# Reading a designed interface, one substitution at a time

Target, a DUF4352 domain-containing protein from Mumia: MYGIDLSVAGSMVRRTVDGRRPSPNHVFVVADVEVTNRDDIPVAMSRVPAVFLAADGSQHEPAVPALWPDEEVVVGPHATETVKVLFDVARTKAAGGAVRIVRGNGPTGRRLHLAS

Starting binder, a 73-residue minibinder: QEYALLNQWRVDGRRMAVIAYRGRFYLLDLDAGIATPIPDADKALDIALAAEDLEGYDEDFYNFEFSASDFFQ

Computed backbone of the complex, before any changes:
Amino acid sequence: MYGIDLSVAGSMVRRTVDGRRPSPNHVFVVADVEVTNRDDIPVAMSRVPAVFLAADGSQHEPAVPALWPDEEVVVGPHATETVKVLFDVARTKAAGGAVRIVRGNGPTGRRLHLAS
Amino acid sequence: QEYALLNQWRVDGRRMAVIAYRGRFYLLDLDAGIATPIPDADKALDIALAAEDLEGYDEDFYNFEFSASDFFQ
Repeated sequence: MYGIDLSVAGSMVRRTVDGRRPSPNHVFVVADVEVTNRDDIPVAMSRVPAVFLAADGSQHEPAVPALWPDEEVVVGPHATETVKVLFDVARTKAAGGAVRIVRGNGPTGRRLHLAS
Repeated sequence: QEYALLNQWRVDGRRMAVIAYRGRFYLLDLDAGIATPIPDADKALDIALAAEDLEGYDEDFYNFEFSASDFFQ
């Protein structure tokens, strides 16, 4: 285990999120991601390894900053937090897609650091 | 078979969602167990995005748990 478990609990489209607006002619896809820190030390994160997979097969990375309204979240040892991950996507791409966790990999179980 | 969620909201205590399922779009009343077809993706997005303008809209994010089998055989 890399010490962090990630799960998409839900997602939705929004015109605005907590005062933030997307690019012109775009919408936000907002994912609720549950973050479980299985380690004995806190982890700070400003992004989540997730993509929005549009119905047409295109992949969209999170907005910058990805987390909102708190651009950095600290998850305490053995704690679970839910964070909002935002995707700024063209309206024409937003319907029928899904948010997927892109697992960081270590071929030998090497830990991936999620904070920048 | 899984669905893709476009939006979910609570309005006047009713739990609502817009989903894509098997290439089609539906407006769900989660409390009544009713799925109403939506003609196309643009209309589905219009409905999903207009939810926050509804009188009685609840601003909290809710992750309602439901399965496609609650509405489709």

Every structure and every binding outcome here was computed, and nothing was measured in a lab.

The site on the target is mixed. Strand residues A9 to R14, with V27, V30 and D32, supply backbone, greasy side chains and one acid. R15 sits in a loop, R91 and A94 on a helix, and A95, G96 and G97 in another loop. Three arginines make much of the surface positive.

The starting binder met this site with three parts. Its first strand ran A4, L6 and N7 along G96, A95, V13 and M12. Its helix set L45 and L49 against the target's hydrophobic patches, with D46, E52 and D53 pairing with arginines. A late loop brought F61 and N63 to M12, R14, A9 and D32. In what follows, "the working design" is the best binder so far, and each variant is compared with it.

## Around V13, R14 and R15

With the starting binder as the working design, L49→E was predicted to lower affinity for the target by a wide margin, so it was not kept. L49 sits on the binder's helix, where its side chain lay against the target's V13, R14, R15 and V27 and its backbone hydrogen-bonded to R15. The prediction gave E49 no dependable placement. Nearby arginines might seem to welcome an acid, but burying a charge beside two valines was probably too costly.

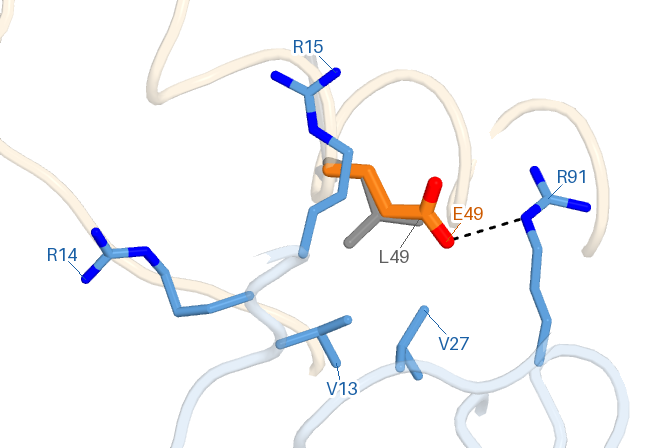
L49→E near the target's V13, R14, R15, V27 and R91, with the old side chain in gray, the new one in orange and the target in blue. Throughout, dashed lines are the polar contacts of just the one model drawn; only those that persist from model to model count as bonds in the text.

Next came N7→D, on the first strand; the binder was now predicted to bind the target about as before, and the working design stayed. N7 had touched M12 and used its side chain to hydrogen-bond to the backbone of V13. D7 kept both contacts, touched V13 and added a salt bridge with R14. Elsewhere, A4 lost G96 and E52 lost its packing against R15, which may have offset the new charge pair.

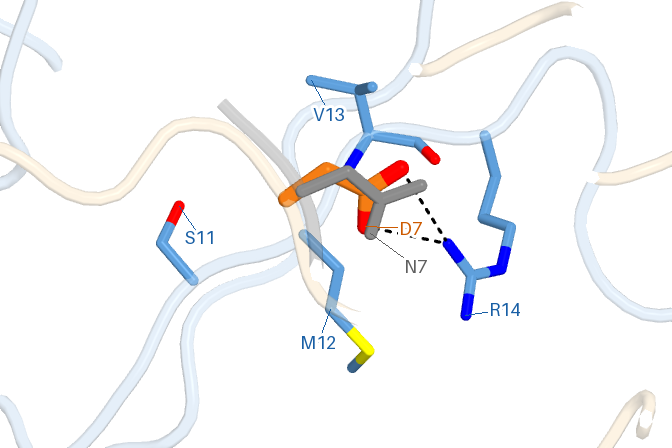
N7→D beside the target's S11, M12, V13 and R14.

Judged against the working design, Y57→N was predicted to confer essentially no change in binding, and it was not carried forward. Y57, in a loop after the helix, had only grazed the target's R14, and N57 made no lasting contact. E52 gained contact with R14 and hydrogen bonds to the backbone of R15 and T16, yet the forecast stayed level. With so little contact at position 57, there was probably little to lose.

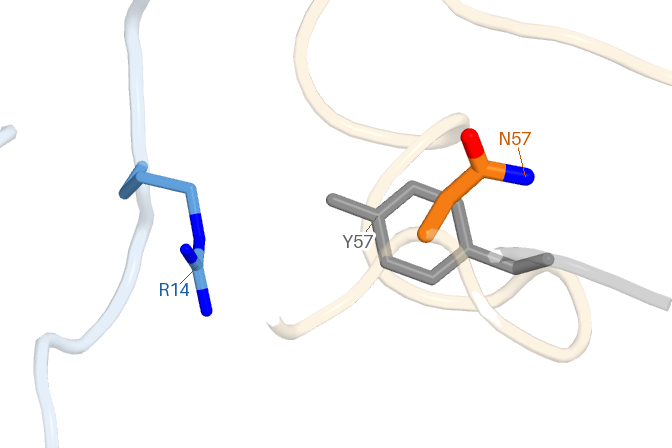
Y57→N near the target's R14.

For the L49→Q substitution, the predicted binding call was much weaker relative to the working design, which stayed in place. This was the same helix position beside V13, R14, R15 and V27, now with a polar but uncharged side chain. Again the model found no trustworthy placement for it. Since glutamine carries no charge, polarity itself is the likelier problem here.

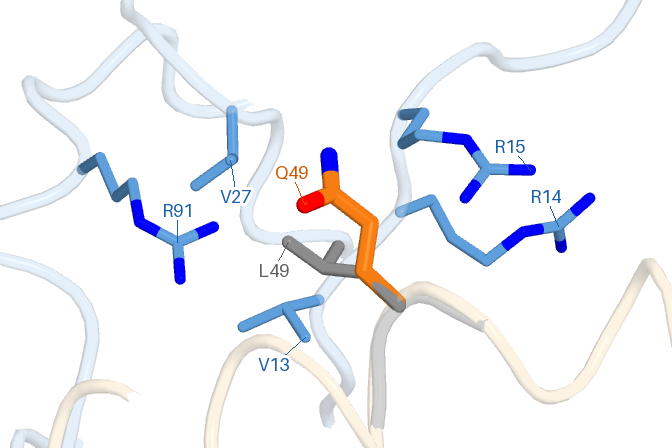
L49→Q laid onto the earlier design's pose, near the target's V13, R14, R15, V27 and R91.

## The late loop at A9, G10 and D32

The N63→Y variant was predicted to show far stronger binding than the working design, and it became the new one. N63 had touched A9 and D32 and hydrogen-bonded to D32. Y63 kept those contacts, reached G10 and M12, and hydrogen-bonded through its side chain to the backbone of G10 and S11. Q8 also gained M12, and E52 gained R14 and the backbone of R15. A large aromatic side chain with a polar hydroxyl plausibly suits a surface that offers both flat contact and hydrogen-bonding groups.

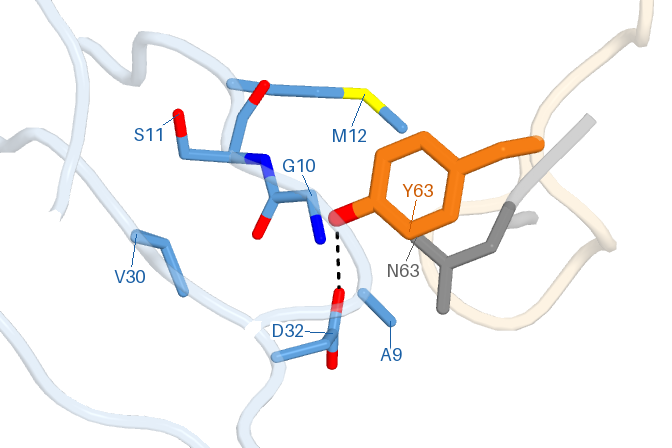
N63→Y among the target's A9, G10, S11, M12, V30 and D32.

With the Y63 binder as the baseline, N7→R, E52→L and D53→V together were predicted to lower affinity for the target sharply, and they were dropped. N7 had touched M12. On the helix, E52 had paired with R14 and bonded to the backbone of R15, while D53 had formed a salt bridge with R15. None of the three new residues was placed with confidence. Removing two acids and adding a positive charge near arginines is a likely cause, though the three effects can't be separated.

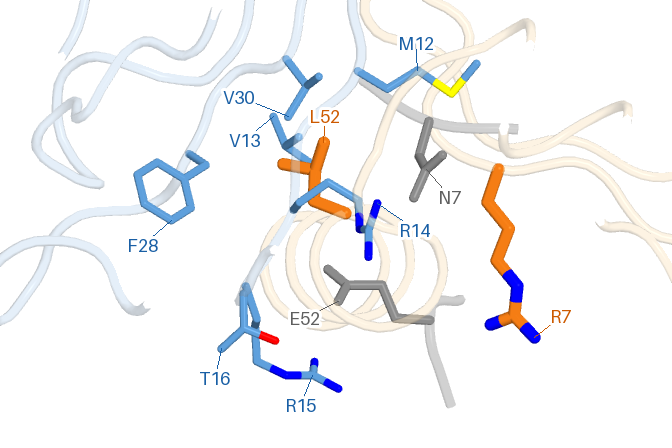
N7→R and E52→L laid onto the earlier design's pose, near the target's M12, V13, R14, R15, T16, F28 and V30.

## The strand end at G96 and G97

The next variant joined A4→S, D53→E and E65→S; the binder was now predicted to bind the target more readily, and all three substitutions were carried forward. S4, near the start of the first strand, kept A4's contact with G96 and added a side-chain hydrogen bond to the backbone of G97. E53 preserved the salt bridge with R15, and position 65 touched nothing before or after. N7 gained a hydrogen bond to R14, while E52 lost its contacts with R14 and the backbone of R15. The serine's new bond may have helped, but no variant isolated it.

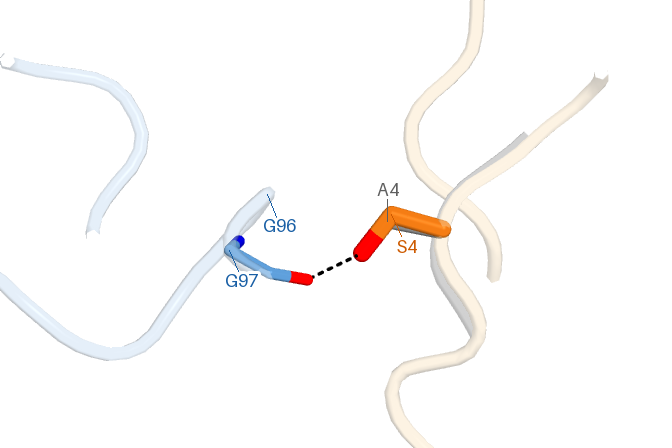
A4→S at the target's G96 and G97.

Judged against the working design, A20→L was predicted to confer greatly diminished binding, so A20 stayed. This residue, on the second strand, made only slight contact with G96, and so did the leucine. L49 even gained contact with V27. The contacts therefore don't explain the drop; the larger side chain may simply fit poorly.

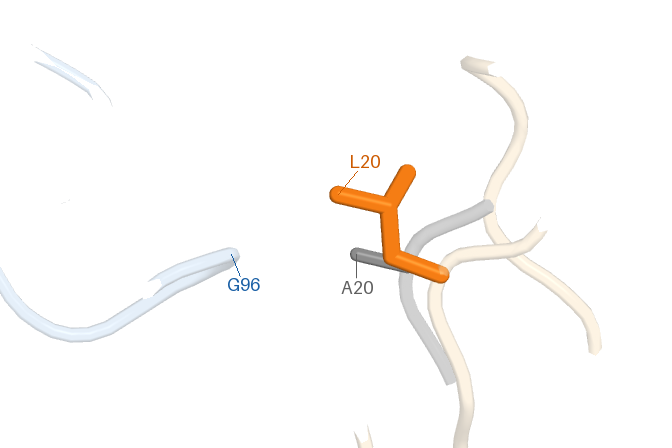
A20→L near the target's G96.

For S4→Y, L5→F and A50→G together, the predicted binding call was far weaker relative to the working design, which was retained. Y4 gave up G96 and the bond to G97's backbone and rested on A98 instead. F5 kept a light touch on S11 but lost M12, and G50 still brushed R15. E53 lost its salt bridge with R15, although E52 gained one with R14, and Y63 lost its bond to the backbone of S11. The bulky tyrosine probably could not keep the serine's close contacts, but the blame can't be assigned to one substitution.

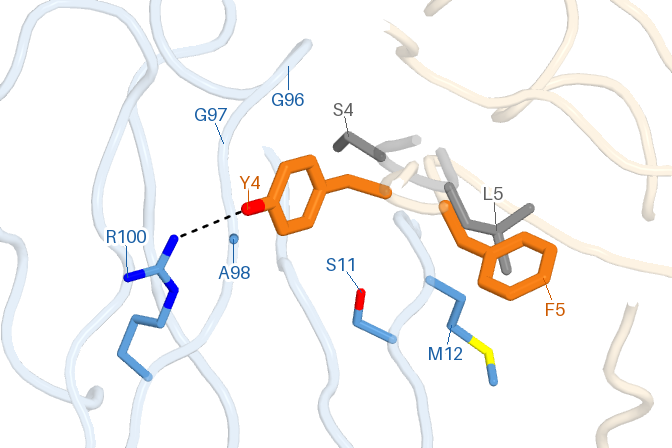
S4→Y and L5→F near the target's S11, M12, G96, G97, A98 and R100.

## The S11 and M12 edge, and the binder's outer surface

The A68→L variant was predicted to show binding on par with the working design, and it was not adopted. Position 68 lies in the loop near the binder's end and had no lasting contact with the target, either as alanine or as leucine. A residue that far from the interface would be expected to matter little.

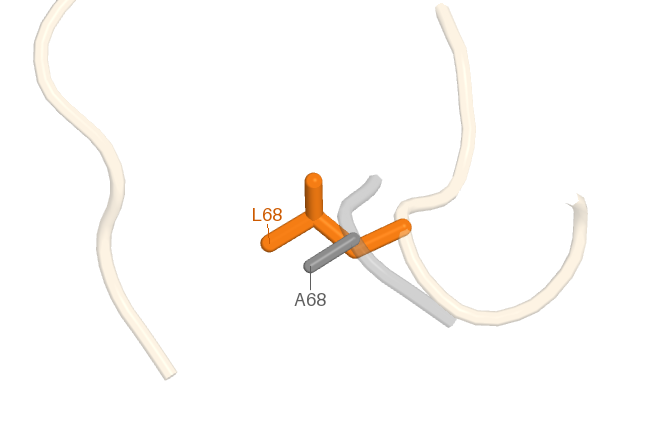
A68→L, with no target residue close enough to be drawn.

With the working design as the baseline, L5→S was predicted to lower affinity for the target, so L5 remained. On the first strand, L5 had lightly touched S11 and M12; S5 kept only the touch on S11. Y63 also lost its hydrogen bond to the backbone of S11. Swapping a greasy side chain for a small polar one probably gave up useful hydrophobic contact.

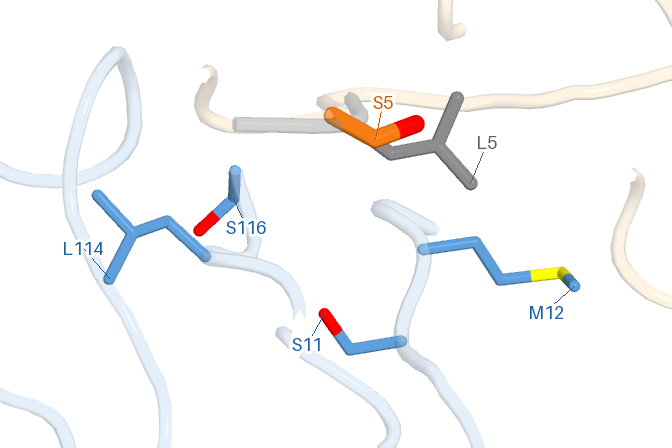
L5→S near the target's S11, M12, L114 and S116.

Then L49→M, E53→K and Y63→A were combined; the binder was now predicted to bind the target much less readily, and none was kept. M49 still covered V13, R14 and R15 and added V27, but the backbone bond to R15 was gone. K53 lost the salt bridge with R15, and A63 lost every contact Y63 had made. N7 lost R14, while E52 gained a salt bridge with it and F61 gained M12. Losing the large aromatic side chain and placing a positive charge near arginine both look harmful, but their shares are unknown.

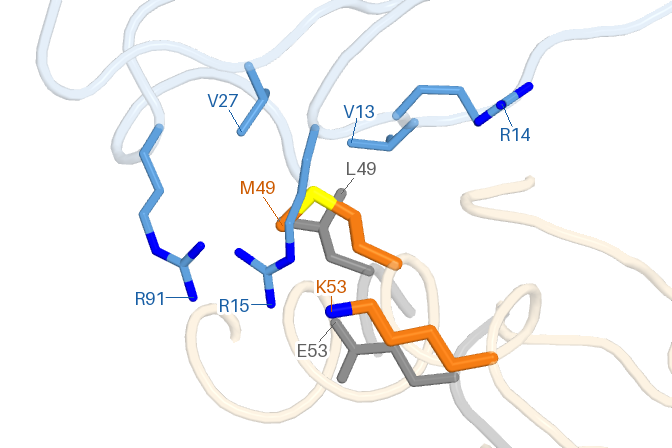
L49→M and E53→K near the target's V13, R14, R15, V27 and R91.

Judged against the working design, V11→R, G33→K and D58→S together were predicted to confer improved binding, and all three were carried forward. V11 is on the first strand, G33 on the fourth and D58 in the loop after the helix. None had a lasting contact with the target before or after. The contacts give no reason for the gain, and no variant shows which substitution mattered.

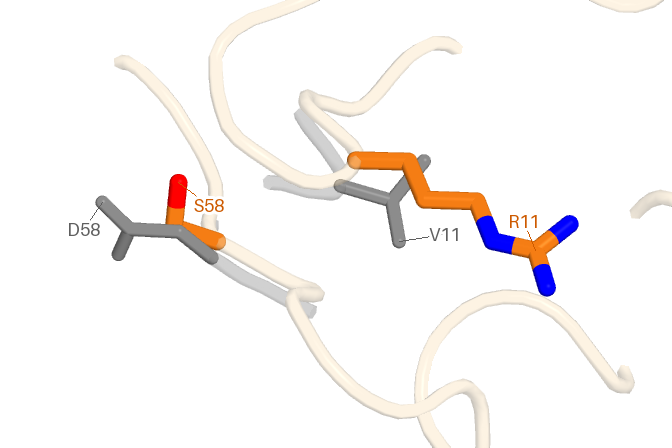
V11→R and D58→S, with no target residue close enough to be drawn.

## The helix at R91 and A94, and its neighbors

For L45→A, the predicted binding call was far weaker relative to the working design, and L45 stayed. From the helix, L45 had packed against V13, R91, A94 and A95. The prediction offered no reliable position for A45. Alanine is much smaller, so it probably left that hydrophobic contact largely unfilled.

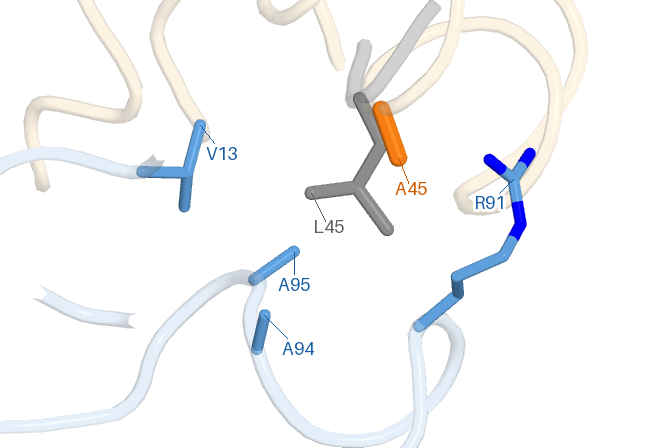
L45→A among the target's V13, R91, A94 and A95.

A variant with Q8→N, D46→F and L49→F was predicted to show much weaker binding than the working design, which did not change. N8 had less contact with M12 than Q8. F46 gave up the salt bridge with R91 and only skimmed it. F49 kept L49's contacts, including the backbone bond to R15, and added V27. F61 gained R14, V30 and K84, but L45 lost V13 and A94, and Y63 lost A9. The missing charge pair at R91 is one plausible cost among several.

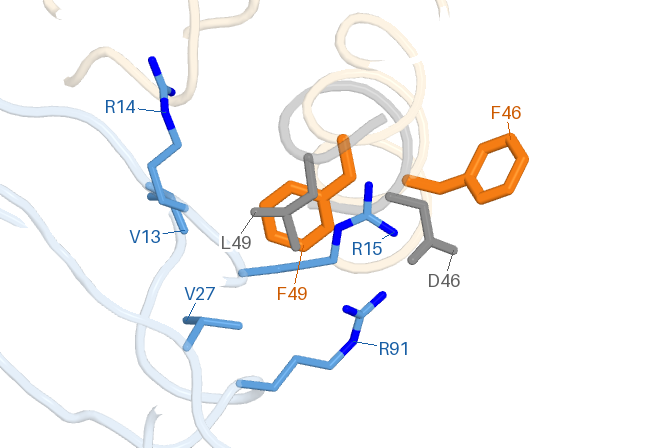
D46→F and L49→F near the target's V13, R14, R15, V27 and R91.

With the working design as the baseline, L5→N was predicted to lower affinity for the target by a large amount, and it was rejected. N5 traded light contact with S11 and M12 for a side-chain hydrogen bond to the backbone of S11. F61 gained M12 and R14, and E52 gained R14, while Y63 lost A9 and its own bond to S11's backbone. The new bond apparently did not repay the loss of a hydrophobic side chain.

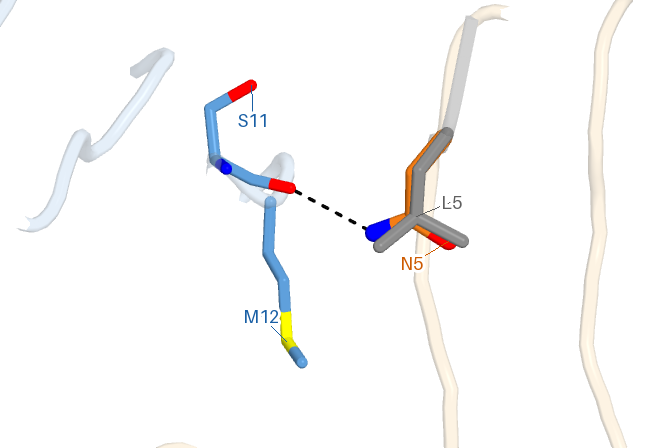
L5→N beside the target's S11 and M12.

Next was L49→I; the binder was now predicted to bind the target less readily, and leucine was kept. I49 still lay against V13, R14 and R15, but the backbone hydrogen bond to R15 disappeared. Isoleucine is as greasy as leucine but branches differently, so shape probably matters here as well as polarity.

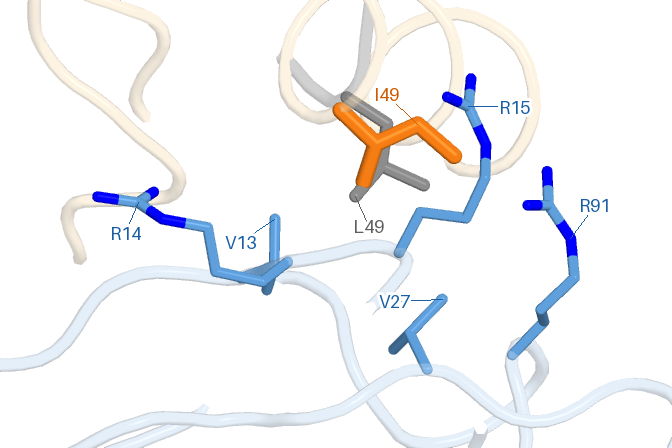
L49→I near the target's V13, R14, R15, V27 and R91.

Judged against the working design, L45→N was predicted to confer severely diminished binding, and L45 was retained. The asparagine faced the same surroundings of V13, R91, A94 and A95, and the model could not place it convincingly. A polar side chain is probably a poor match for the valine and alanines there.

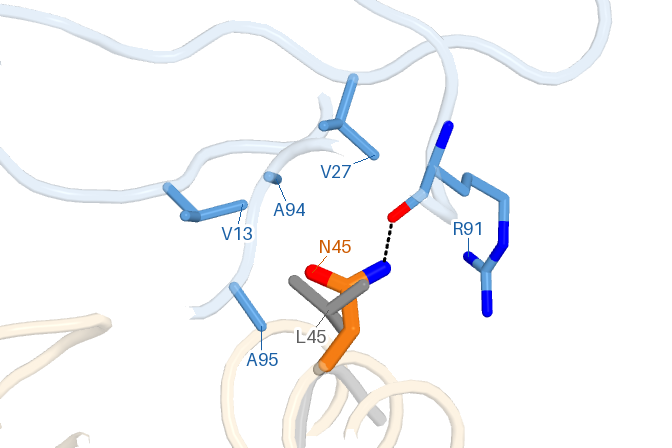
L45→N near the target's V13, V27, R91, A94 and A95.

For L5→F, A20→Q and Y63→H together, the predicted binding call was much weaker relative to the working design, which was left unchanged. F5 lost M12, and Q20 still just met G96. H63 kept A9, G10 and the bond to D32 but lost S11, M12 and both bonds to the target's backbone. S4 also lost G96 and G97. Histidine's smaller ring may cover less of this surface, though the other two substitutions could share the blame.

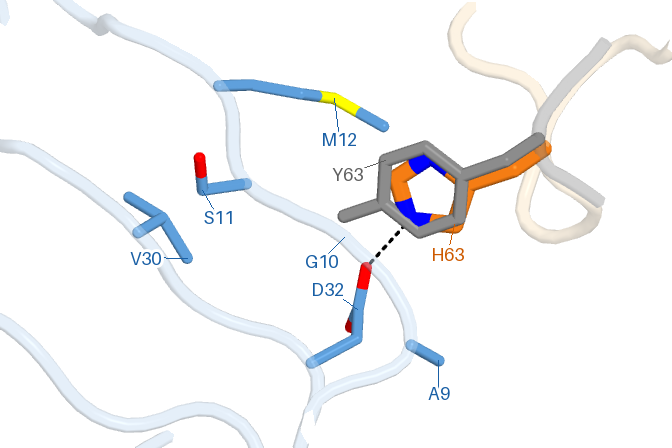
Y63→H among the target's A9, G10, S11, M12, V30 and D32.

## The final design

The best design overall was the one that took in V11→R, G33→K and D58→S, on top of N63→Y, A4→S, D53→E and E65→S. Its predicted binding was far stronger than the starting binder's.

Final binder: QEYSLLNQWRRDGRRMAVIAYRGRFYLLDLDAKIATPIPDADKALDIALAAEELEGYSEDFYYFSFSASDFFQ

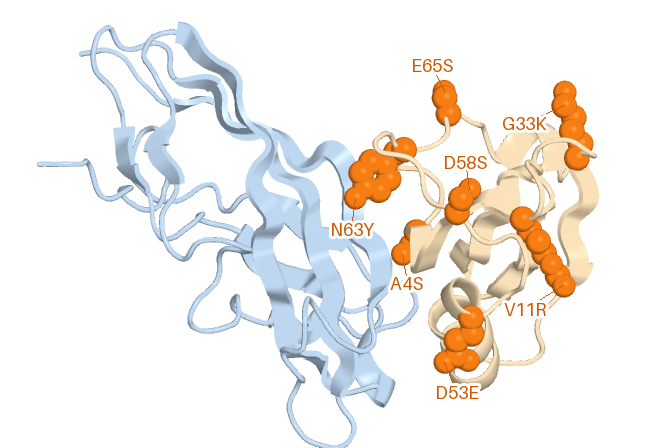
The whole final complex, with the target in pale blue, the binder in pale orange and the side chains that differ from the start as orange spheres.

## What this target wants from a binder

The predictions favor a greasy helix face. Leucine at 45 packs against V13, R91, A94 and A95, and alanine or asparagine there was predicted to be costly. Leucine at 49 covers V13, R14 and R15; glutamate, glutamine and isoleucine were all predicted to do worse alone, while methionine and phenylalanine appeared only in losing combinations.

Around that face, they favor acids facing the arginines. Position 53 kept its salt bridge with R15 as aspartate or glutamate, and D46 pairs with R91. Losing these acids coincided with poorer predictions, but always alongside other substitutions. At position 7, asparagine and aspartate were predicted to do about equally well.

In the late loop, tyrosine at 63 is the clearest predicted gain, reaching A9 to M12 and D32. Alanine and histidine there came only in losing groups. On the first strand, leucine at 5 is favored over serine or asparagine, and serine at 4 appears to suit G96 and G97, although it arrived with two other changes.

The predictions advise against polar side chains at 5, 45 and 49, and against leucine at 20. Substitutions far from the target can be neutral, as at 68, or can come with a gain the contacts don't explain, as with the set at 11, 33 and 58.